# Side-Chain Replacements in a Nanobody Against an Archaeal General Stress Protein

A protein surface that mixes nonpolar side chains, polar backbone groups and charges poses a problem of compensation. A binder must cover the nonpolar parts closely while repaying each polar group for the water it displaces. The target here, a general stress protein from Archaea or possibly one domain of it, offered such a site, assembled from helices, strands and loops. The binder was a 116-residue nanobody.

Target sequence: MKMKELTSIDDLKELYNQPVVVIFKHSTRCPISAAAAREVAALEEDLPKGIILTRVLVIEQRDVSLKIADDLLVKHESPQVIVLKDGKVVYSASHYEIKKEAIKAHL

Starting nanobody: EVQLVESGGGLVQAGGSLRLFCAASGFTLRNSNIAWLRQAPGKRREWVALITATDSTSYADSVKDRFTISRDNAKNTVSLQMNSLKPEDTAIYFCARQEGPGRFLWGQGTQVTVSS

Backbone model:
Amino acid sequence: MKMKELTSIDDLKELYNQPVVVIFKHSTRCPISAAAAREVAALEEDLPKGIILTRVLVIEQRDVSLKIADDLLVKHESPQVIVLKDGKVVYSASHYEIKKEAIKAHL
Amino acid sequence: EVQLVESGGGLVQAGGSLRLFCAASGFTLRNSNIAWLRQAPGKRREWVALITATDSTSYADSVKDRFTISRDNAKNTVSLQMNSLKPEDTAIYFCARQEGPGRFLWGQGTQVTVSS
């Protein structure tokens, strides 16, 4: 299963309708985001069925990244992971707090 | 009728503390995501803190380690404990319940004024 890139605001409506979604906000210019990306890659390797894992590049797709923060009333940060169930935030973590097991605990 | 009502605002000296409350009527907060936001004069509304339905919490960097969000299901409230207050914390504080992506129920706000 491969992590899907979010490149358009139009994709968010369908995404929010999914039962369980993990959104990973990533910066390609940040060492902290590289560490977070390794945690997310490890999560992807044993992700349960029915869970959608997506990524938005916060510099290249800034409008998508900011729209997510506005839609969910969460802080706009990078790196950041947001877990949604039925369109509602159940967990978020940023920076060094992004850990595979912490994310899994909210799936 | 479904409402959120903030209370606990007021005037306080810098370094002091206040506790804000967000009370729900017409529904329960038991399984709700509740955020606190604030708006200072002439500034954009700023996200402050979030408590999810599963009691996961997060905070803006500017308030981390000073503010604590918590839920009391027996009283049907969410509170924001604000310690070590600074003049920069002066704002109208709002609570909001997430109804869905981009959809929120807002309270009318409570004024917090921090004097030096």

Residues are numbered sequentially along each chain, without an antibody numbering scheme. In the starting model, the nanobody's CDR1 and CDR2 loops met the target strand containing Val89 and Val90. CDR3 lay against the target's Tyr16, Gly87 and Asp71 to Leu73, while framework residues contacted its Leu73 and Lys75.

All structures, and all verdicts on whether binding rose, fell or held, came from computation rather than measurement. Each trial altered the best design so far, called the parent.

## Trial 1: Threonine in place of Ser56

Threonine at CDR2 position 56 was predicted to be harmless. Serine had only grazed the target's Val90, Tyr91 and His106, and threonine grazed Val90 and His106. The added methyl group apparently found little to do, and the parent was kept.

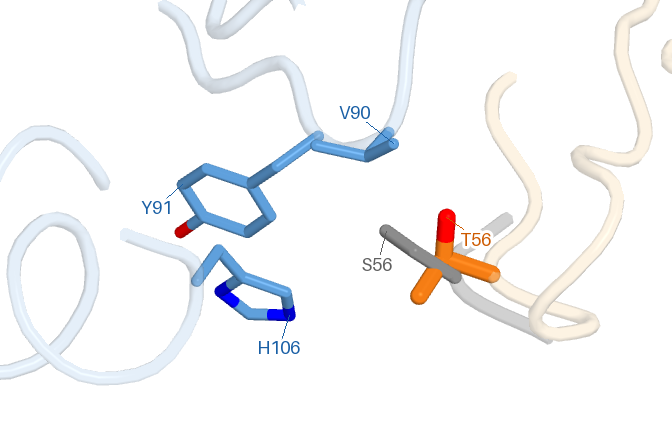
Threonine in place of Ser56 near target Val90, Tyr91 and His106, with the old side chain gray, the new one orange and target residues blue. Only one of the repeated predictions is pictured each time, with dashes for its possible hydrogen bonds; the text goes by what most predictions agree on, which may be fewer bonds.

## Trial 2: Glycine in place of Thr54 and valine in place of Pro101

Together, these replacements left predicted binding about the same. In CDR2, glycine lost threonine's hydrogen bond to the backbone of target Val90. In CDR3, valine preserved proline's packing on target Tyr16 and Gly87 and also reached Asp71, while the binder's Gln98 gained a hydrogen bond to the Gly87 backbone. Gains may have offset the loss, but neither replacement was retained.

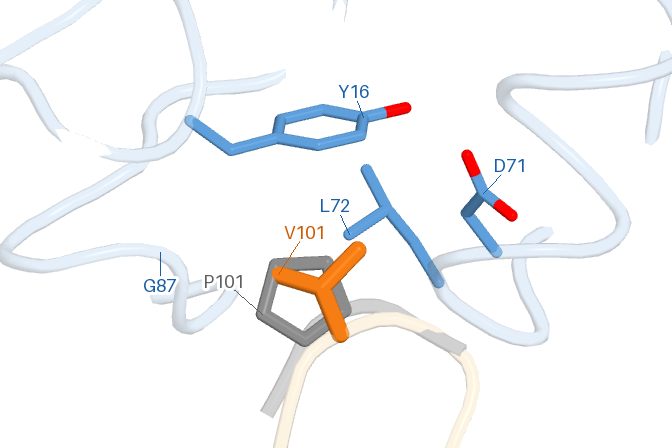
Valine in place of Pro101, with target Tyr16, Asp71, Leu72 and Gly87.

## Trial 3: Phenylalanine in place of Gly102

This CDR3 replacement was predicted to diminish binding and was discarded. Glycine had formed a backbone-to-backbone hydrogen bond with target Asp71, whereas the variant could not be placed reliably on the target. A large ring may be hard to accommodate where the main chains approach so closely.

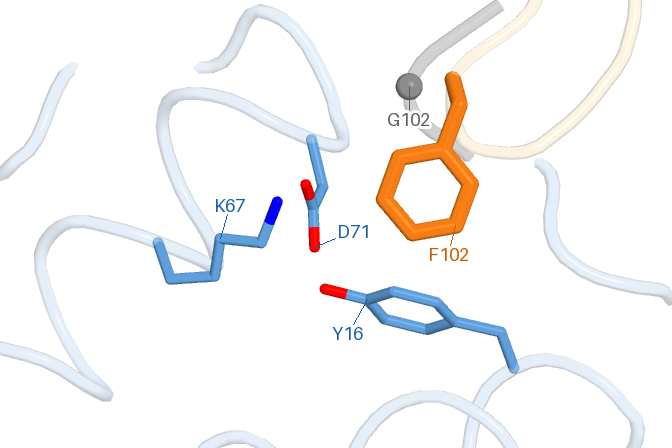
Phenylalanine in place of Gly102, with target Tyr16, Lys67 and Asp71.

## Trial 4: Isoleucine in place of Thr54

With isoleucine at position 54, the modelled interface neither improved nor deteriorated appreciably. Lacking a hydroxyl, isoleucine gave up the hydrogen bond to the backbone of target Val90 and packed against that residue instead. The exchange seemed roughly even, and the parent stood.

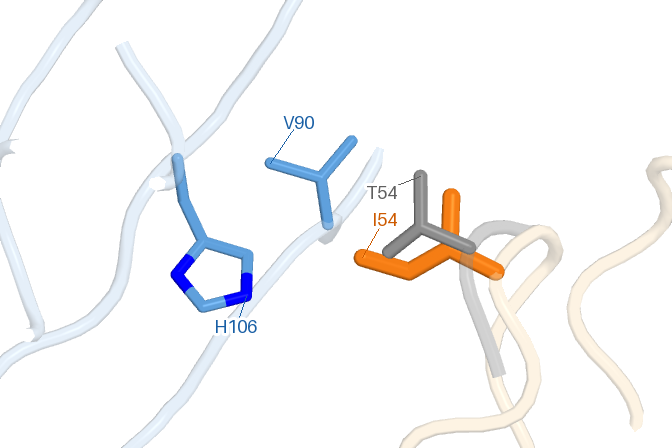
Isoleucine in place of Thr54, with target Val90 and His106.

## Trial 5: Alanine in place of Asn33 and asparagine in place of Ser58

This double variant was expected to be a stronger binder and became the parent. In CDR1, alanine surrendered asparagine's hydrogen bond to the backbone of target Val89, leaving only slight contact. In CDR2, Asn58 brushed target Ser92 much as serine had.

The gains appeared nearby, where the binder's Thr52 now packed on target Tyr91 and its Thr54 on Val90. CDR2 may have settled more closely against the strand, although neither replacement could be credited separately.

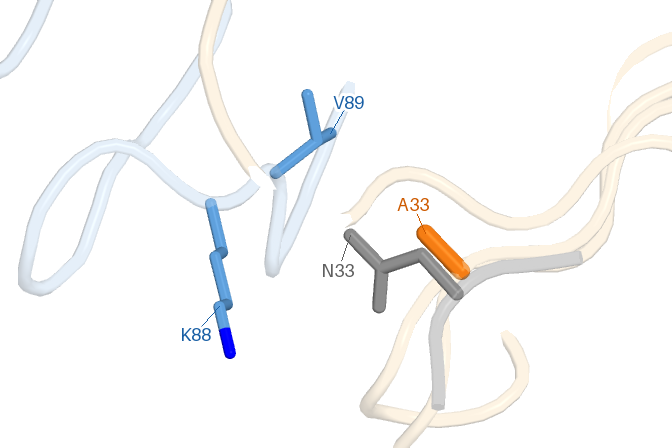
Alanine in place of Asn33, with target Lys88 and Val89.

## Trial 6: Leucine in place of Ala96

Leucine at the base of CDR3 was predicted to be harmful and was not kept. It packed on target Leu73, which alanine had scarcely reached, but the binder's Trp106 lost its packing on Leu73 and Phe104 lost its packing on target Leu72. The larger side chain probably crowded aromatic neighbours that already covered this patch.

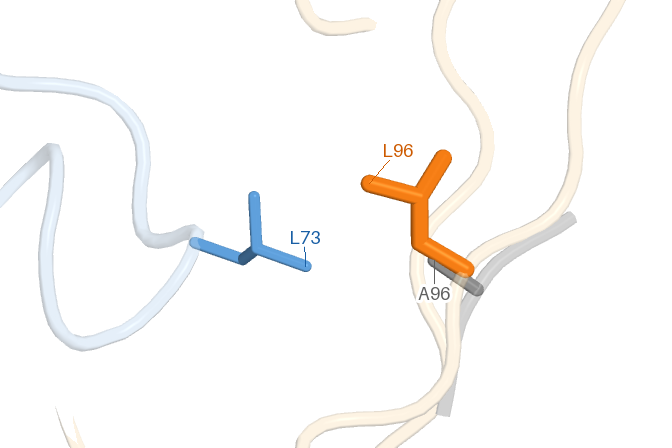
Leucine in place of Ala96, with target Leu73.

## Trial 7: Aspartate in place of Ser56

The modelled interface deteriorated with aspartate at position 56, so serine remained. In this parent, serine packed on target Tyr91. Aspartate kept that contact and added a hydrogen bond to target His106, so the contacts alone did not explain the decline. Possibly the new bond failed to repay the cost of stripping water from a carboxylate.

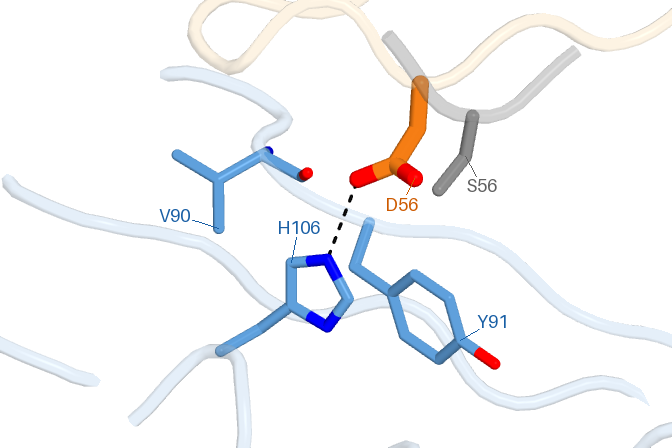
Aspartate in place of Ser56, with target Val90, Tyr91 and His106.

## Trial 8: Isoleucine in place of Thr52

Isoleucine at CDR2 position 52 was predicted to diminish binding sharply and was rejected. Threonine had packed on target Val89, Val90 and Tyr91 while hydrogen bonding to the Val90 backbone. With isoleucine, no dependable binding arrangement emerged. The position probably needed threonine's hydroxyl, its compact size, or both.

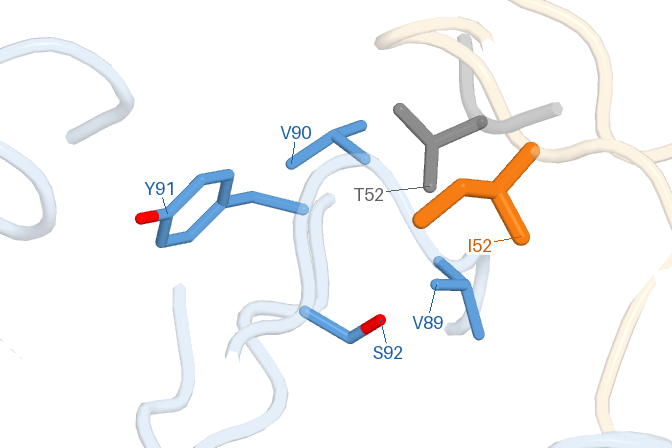
Isoleucine in place of Thr52, with target Val89, Val90, Tyr91 and Ser92.

## Trial 9: Methionine in place of Ala33 and glutamate in place of Ser56

This pair was expected to give a much weaker binder and was dropped. Alanine had lightly touched target Val89 and serine had packed on Tyr91, but the variant's placement was uncertain. Both new side chains were longer and one was charged, so either could have disturbed the fit along the strand.

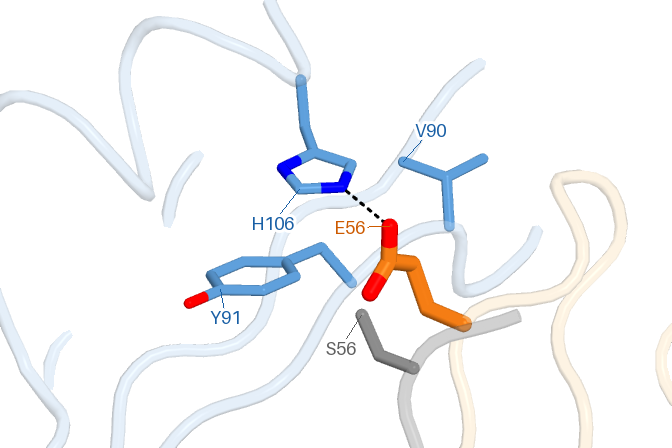
Glutamate in place of Ser56, with target Val90, Tyr91 and His106.

## Trial 10: Isoleucine in place of Thr54 and tyrosine in place of Glu99

The two replacements were predicted to be very harmful together, and the parent was unchanged. No reliable model of the complex resulted. Glu99, in CDR3, had made no steady target contact, whereas Thr54 had packed on and hydrogen bonded to both Val90 and His106 of the target. Isoleucine had been tolerated in trial 4, but Thr54 did more in this parent, so tyrosine could not be singled out as the cause.

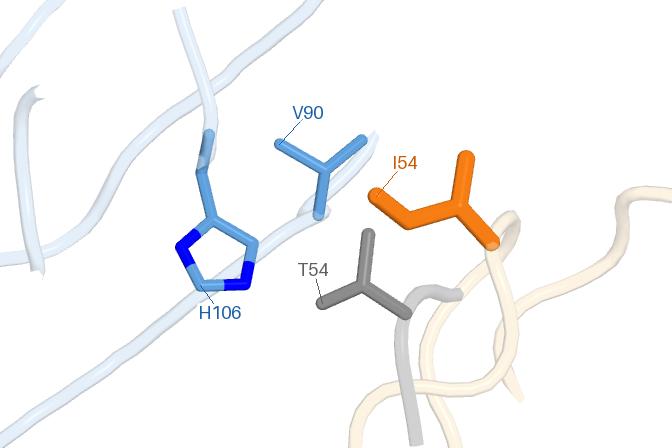
Isoleucine in place of Thr54, with target Val90 and His106.

## Trial 11: Aspartate in place of Thr54

Aspartate at position 54 was predicted to boost binding and was carried forward. It preserved the packing on target Val90 and His106 and the hydrogen bond to His106. The bond to the Val90 backbone disappeared, as did a salt bridge between the binder's Asp61 and target Lys75.

A carboxylate may partner histidine better than a hydroxyl does, especially if the ring is protonated, and this could have outweighed the losses. Since aspartate at position 56 had also reached His106 but fared worse, placement appeared to matter as much as charge.

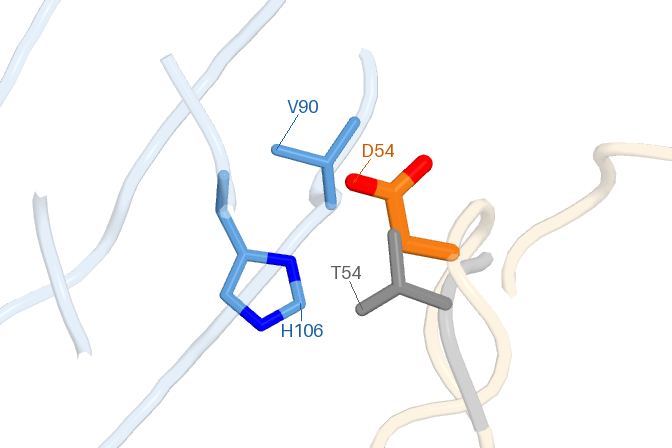
Aspartate in place of Thr54, with target Val90 and His106.

## Trial 12: Serine in place of Asp54 and phenylalanine in place of Pro101

The modelled interface deteriorated severely with this pair, which was set aside. Aspartate had engaged target Val90 and His106, and proline had packed on Tyr16, Leu72 and Gly87. The variant could not be positioned with confidence. Removal of the carboxylate, crowding by the aromatic ring, or both may have been responsible.

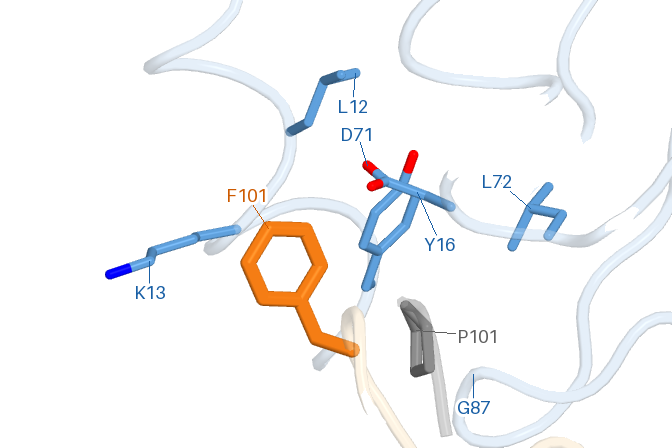
Phenylalanine in place of Pro101, with target Leu12, Lys13, Tyr16, Asp71, Leu72 and Gly87.

## Trial 13: Alanine in place of Gly100

Alanine at CDR3 position 100 was predicted to be helpful, and this variant became the parent. Both residues made only marginal contact with target Asp71, so no new interaction accounted for the gain. Alanine permits fewer backbone conformations than glycine and may have steadied the loop beside Pro101.

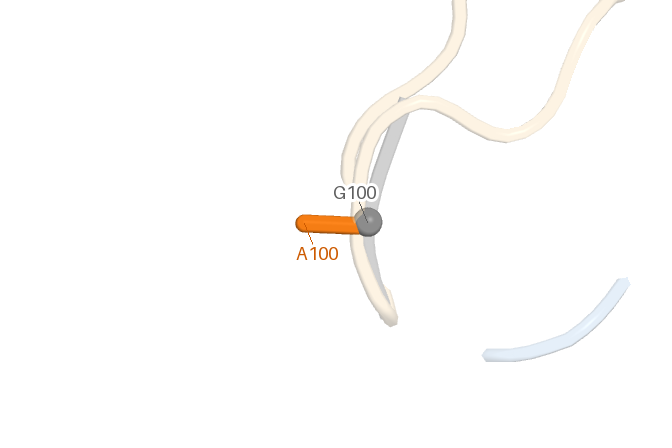
Alanine in place of Gly100, with no target residue near enough to be drawn.

## Trial 14: Valine in place of Thr52 and glutamate in place of Asp54

A much weaker binder was expected from these replacements, and neither was kept. Valine, shaped like threonine but without its hydroxyl, still packed on target Val89 and Val90 but lost Tyr91 and the hydrogen bond to the Val90 backbone. Glutamate retained only packing on target His106.

The binder's Asn31 and Ala53 also lost their contacts with target Lys88, and Ala53 lost its backbone hydrogen bond to Val89. Although Asn58 gained a hydrogen bond to target Ser92, the two replacements together appeared to loosen the hold on the strand.

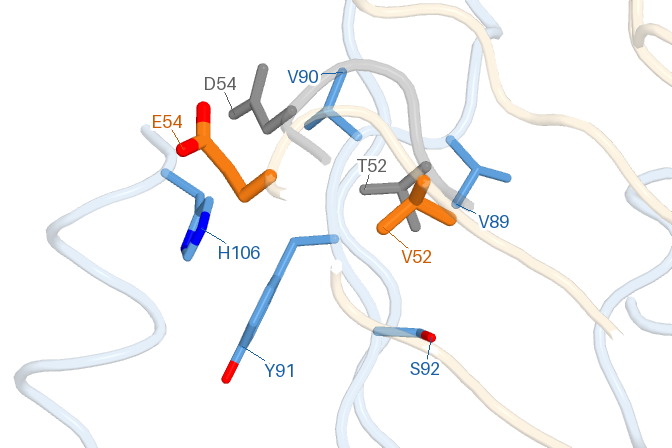
Valine in place of Thr52 and glutamate in place of Asp54, with target Val89, Val90, Tyr91, Ser92 and His106.

## Trial 15: Alanine in place of Pro101

Alanine at position 101 was predicted to diminish binding greatly, so proline stayed. Of proline's packing on target Tyr16, Leu72 and Gly87, only the Tyr16 contact survived. Alanine probably filled too little of this space. Lost rigidity seemed a less complete explanation, because valine had been tolerated in trial 2, albeit with a second replacement.

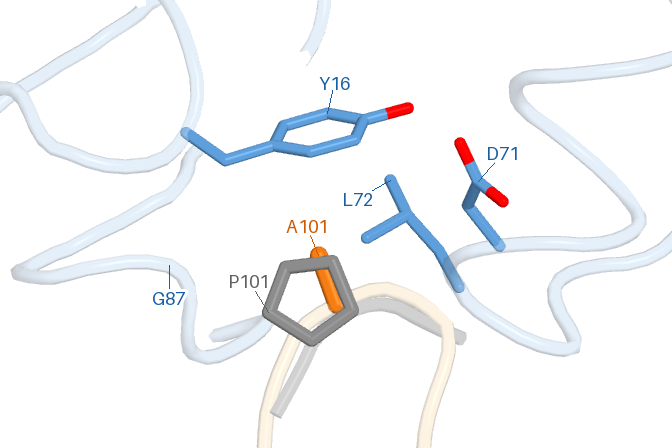
Alanine in place of Pro101, with target Tyr16, Asp71, Leu72 and Gly87.

## Trial 16: Aspartate in place of Leu50

This CDR2 replacement was predicted to be very harmful and was discarded. Leucine had lain in light contact with target Leu73, Val74 and Val89, and aspartate still grazed Leu73 and Val74. Burying a charge among these nonpolar residues was the likely cost. Changes elsewhere, including a new backbone hydrogen bond between the binder's Asp54 and target Val90, did not compensate.

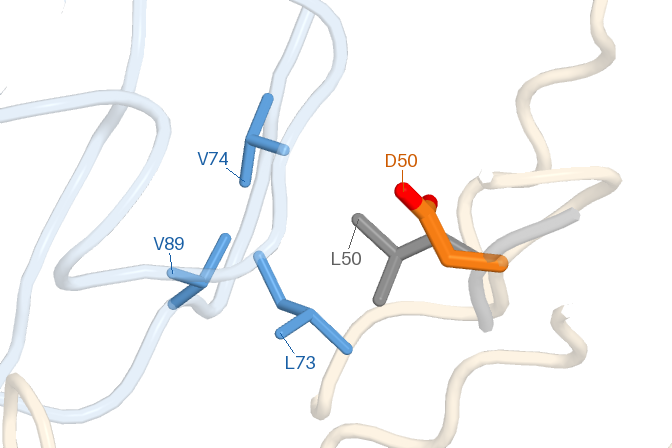
Aspartate in place of Leu50, with target Leu73, Val74 and Val89.

## Trial 17: Serine in place of Gly102

Predicted binding held about level with serine at position 102, and the parent was retained. Serine preserved the backbone hydrogen bond to target Asp71 and added packing on that residue. Unlike phenylalanine, this small side chain seemed to fit without disturbing the main chain.

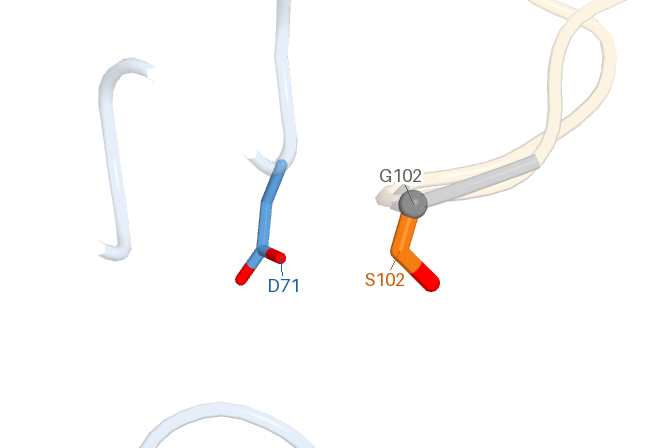
Serine in place of Gly102, with target Asp71.

## Trial 18: Valine in place of Ile34 and aspartate in place of Asn58

This pair was predicted to be harmless but offered no clear advantage and was not adopted. CDR1 position 34 made no steady target contact with either residue. At position 58, aspartate exchanged asparagine's packing and hydrogen bond to target Ser92 for a salt bridge with Lys75, but also approached the like-charged Glu77.

Meanwhile, the binder's Asp61 no longer lay close to Glu77, its Trp47 gained packing on target Val74, and its Tyr59 backbone bonded to Lys75. The gains and losses apparently balanced.

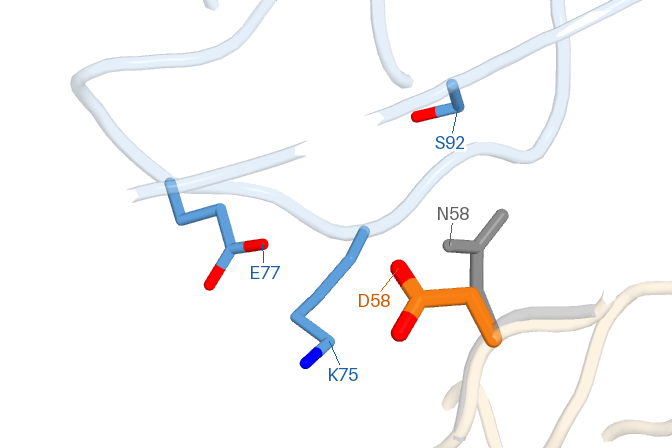
Aspartate in place of Asn58, with target Lys75, Glu77 and Ser92.

## Trial 19: Asparagine in place of Gly102

With asparagine at position 102, the design was expected to bind about as well as the parent, which was kept. Like serine, asparagine maintained the backbone hydrogen bond to target Asp71 and packed against it. The extra packing again appeared to matter little.

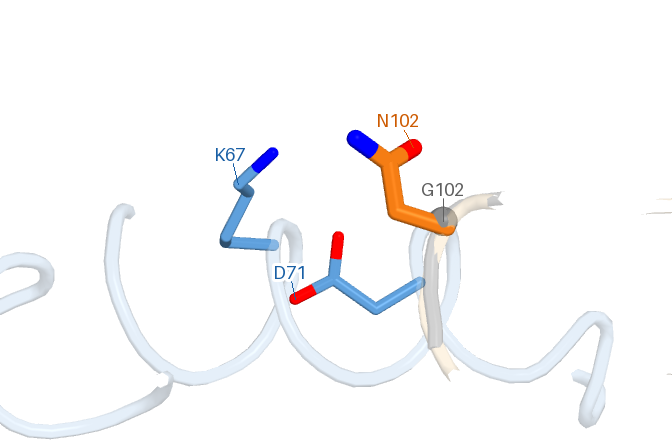
Asparagine in place of Gly102, with target Lys67 and Asp71.

## The resulting design

The best design was the variant from trial 13, carrying alanine in place of Asn33, aspartate in place of Thr54, asparagine in place of Ser58 and alanine in place of Gly100. Its interface was modelled with confidence, and it was expected to be a much stronger binder than the starting nanobody.

Final nanobody: EVQLVESGGGLVQAGGSLRLFCAASGFTLRNSAIAWLRQAPGKRREWVALITADDSTNYADSVKDRFTISRDNAKNTVSLQMNSLKPEDTAIYFCARQEAPGRFLWGQGTQVTVSS

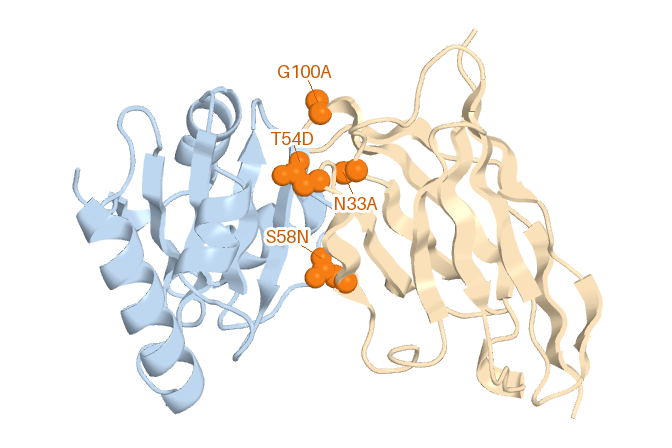
The final complex, with the target pale blue, the binder pale orange and the side chains that differ from the start as orange spheres.

## What the target wants from a binder

Along the target strand from Lys88 to Ser92, the predictions favored compact side chains and hydrogen bonds to the backbone, supplied by the binder's Asn31, Thr52, Ala53 and Gln98. Threonine suited position 52, where it could both pack and bond. Aspartate was preferred at 54, facing target His106, and a small neutral residue at 56. Alanine at 33 and asparagine at 58 were favored as a pair.

Around target Leu73, the predictions favored preserving the nonpolar cover formed by the binder's Ala35, Leu37, Phe104 and Trp106, with Trp47 bonding to the target backbone, alanine at 96 and leucine at 50. In CDR3, they favored alanine at 100, proline at 101 to fill the space by target Tyr16, Leu72 and Gly87, and glycine or a modest polar residue at 102 to keep the backbone bond to Asp71.

The models argued against added bulk at 96, a large ring at 102, loss of the hydroxyl at 52, shrinkage at 101, and a carboxylate at 50 or 56. An extra contact was no guarantee of better predicted binding, particularly when it displaced a neighbour or drew a charge out of water.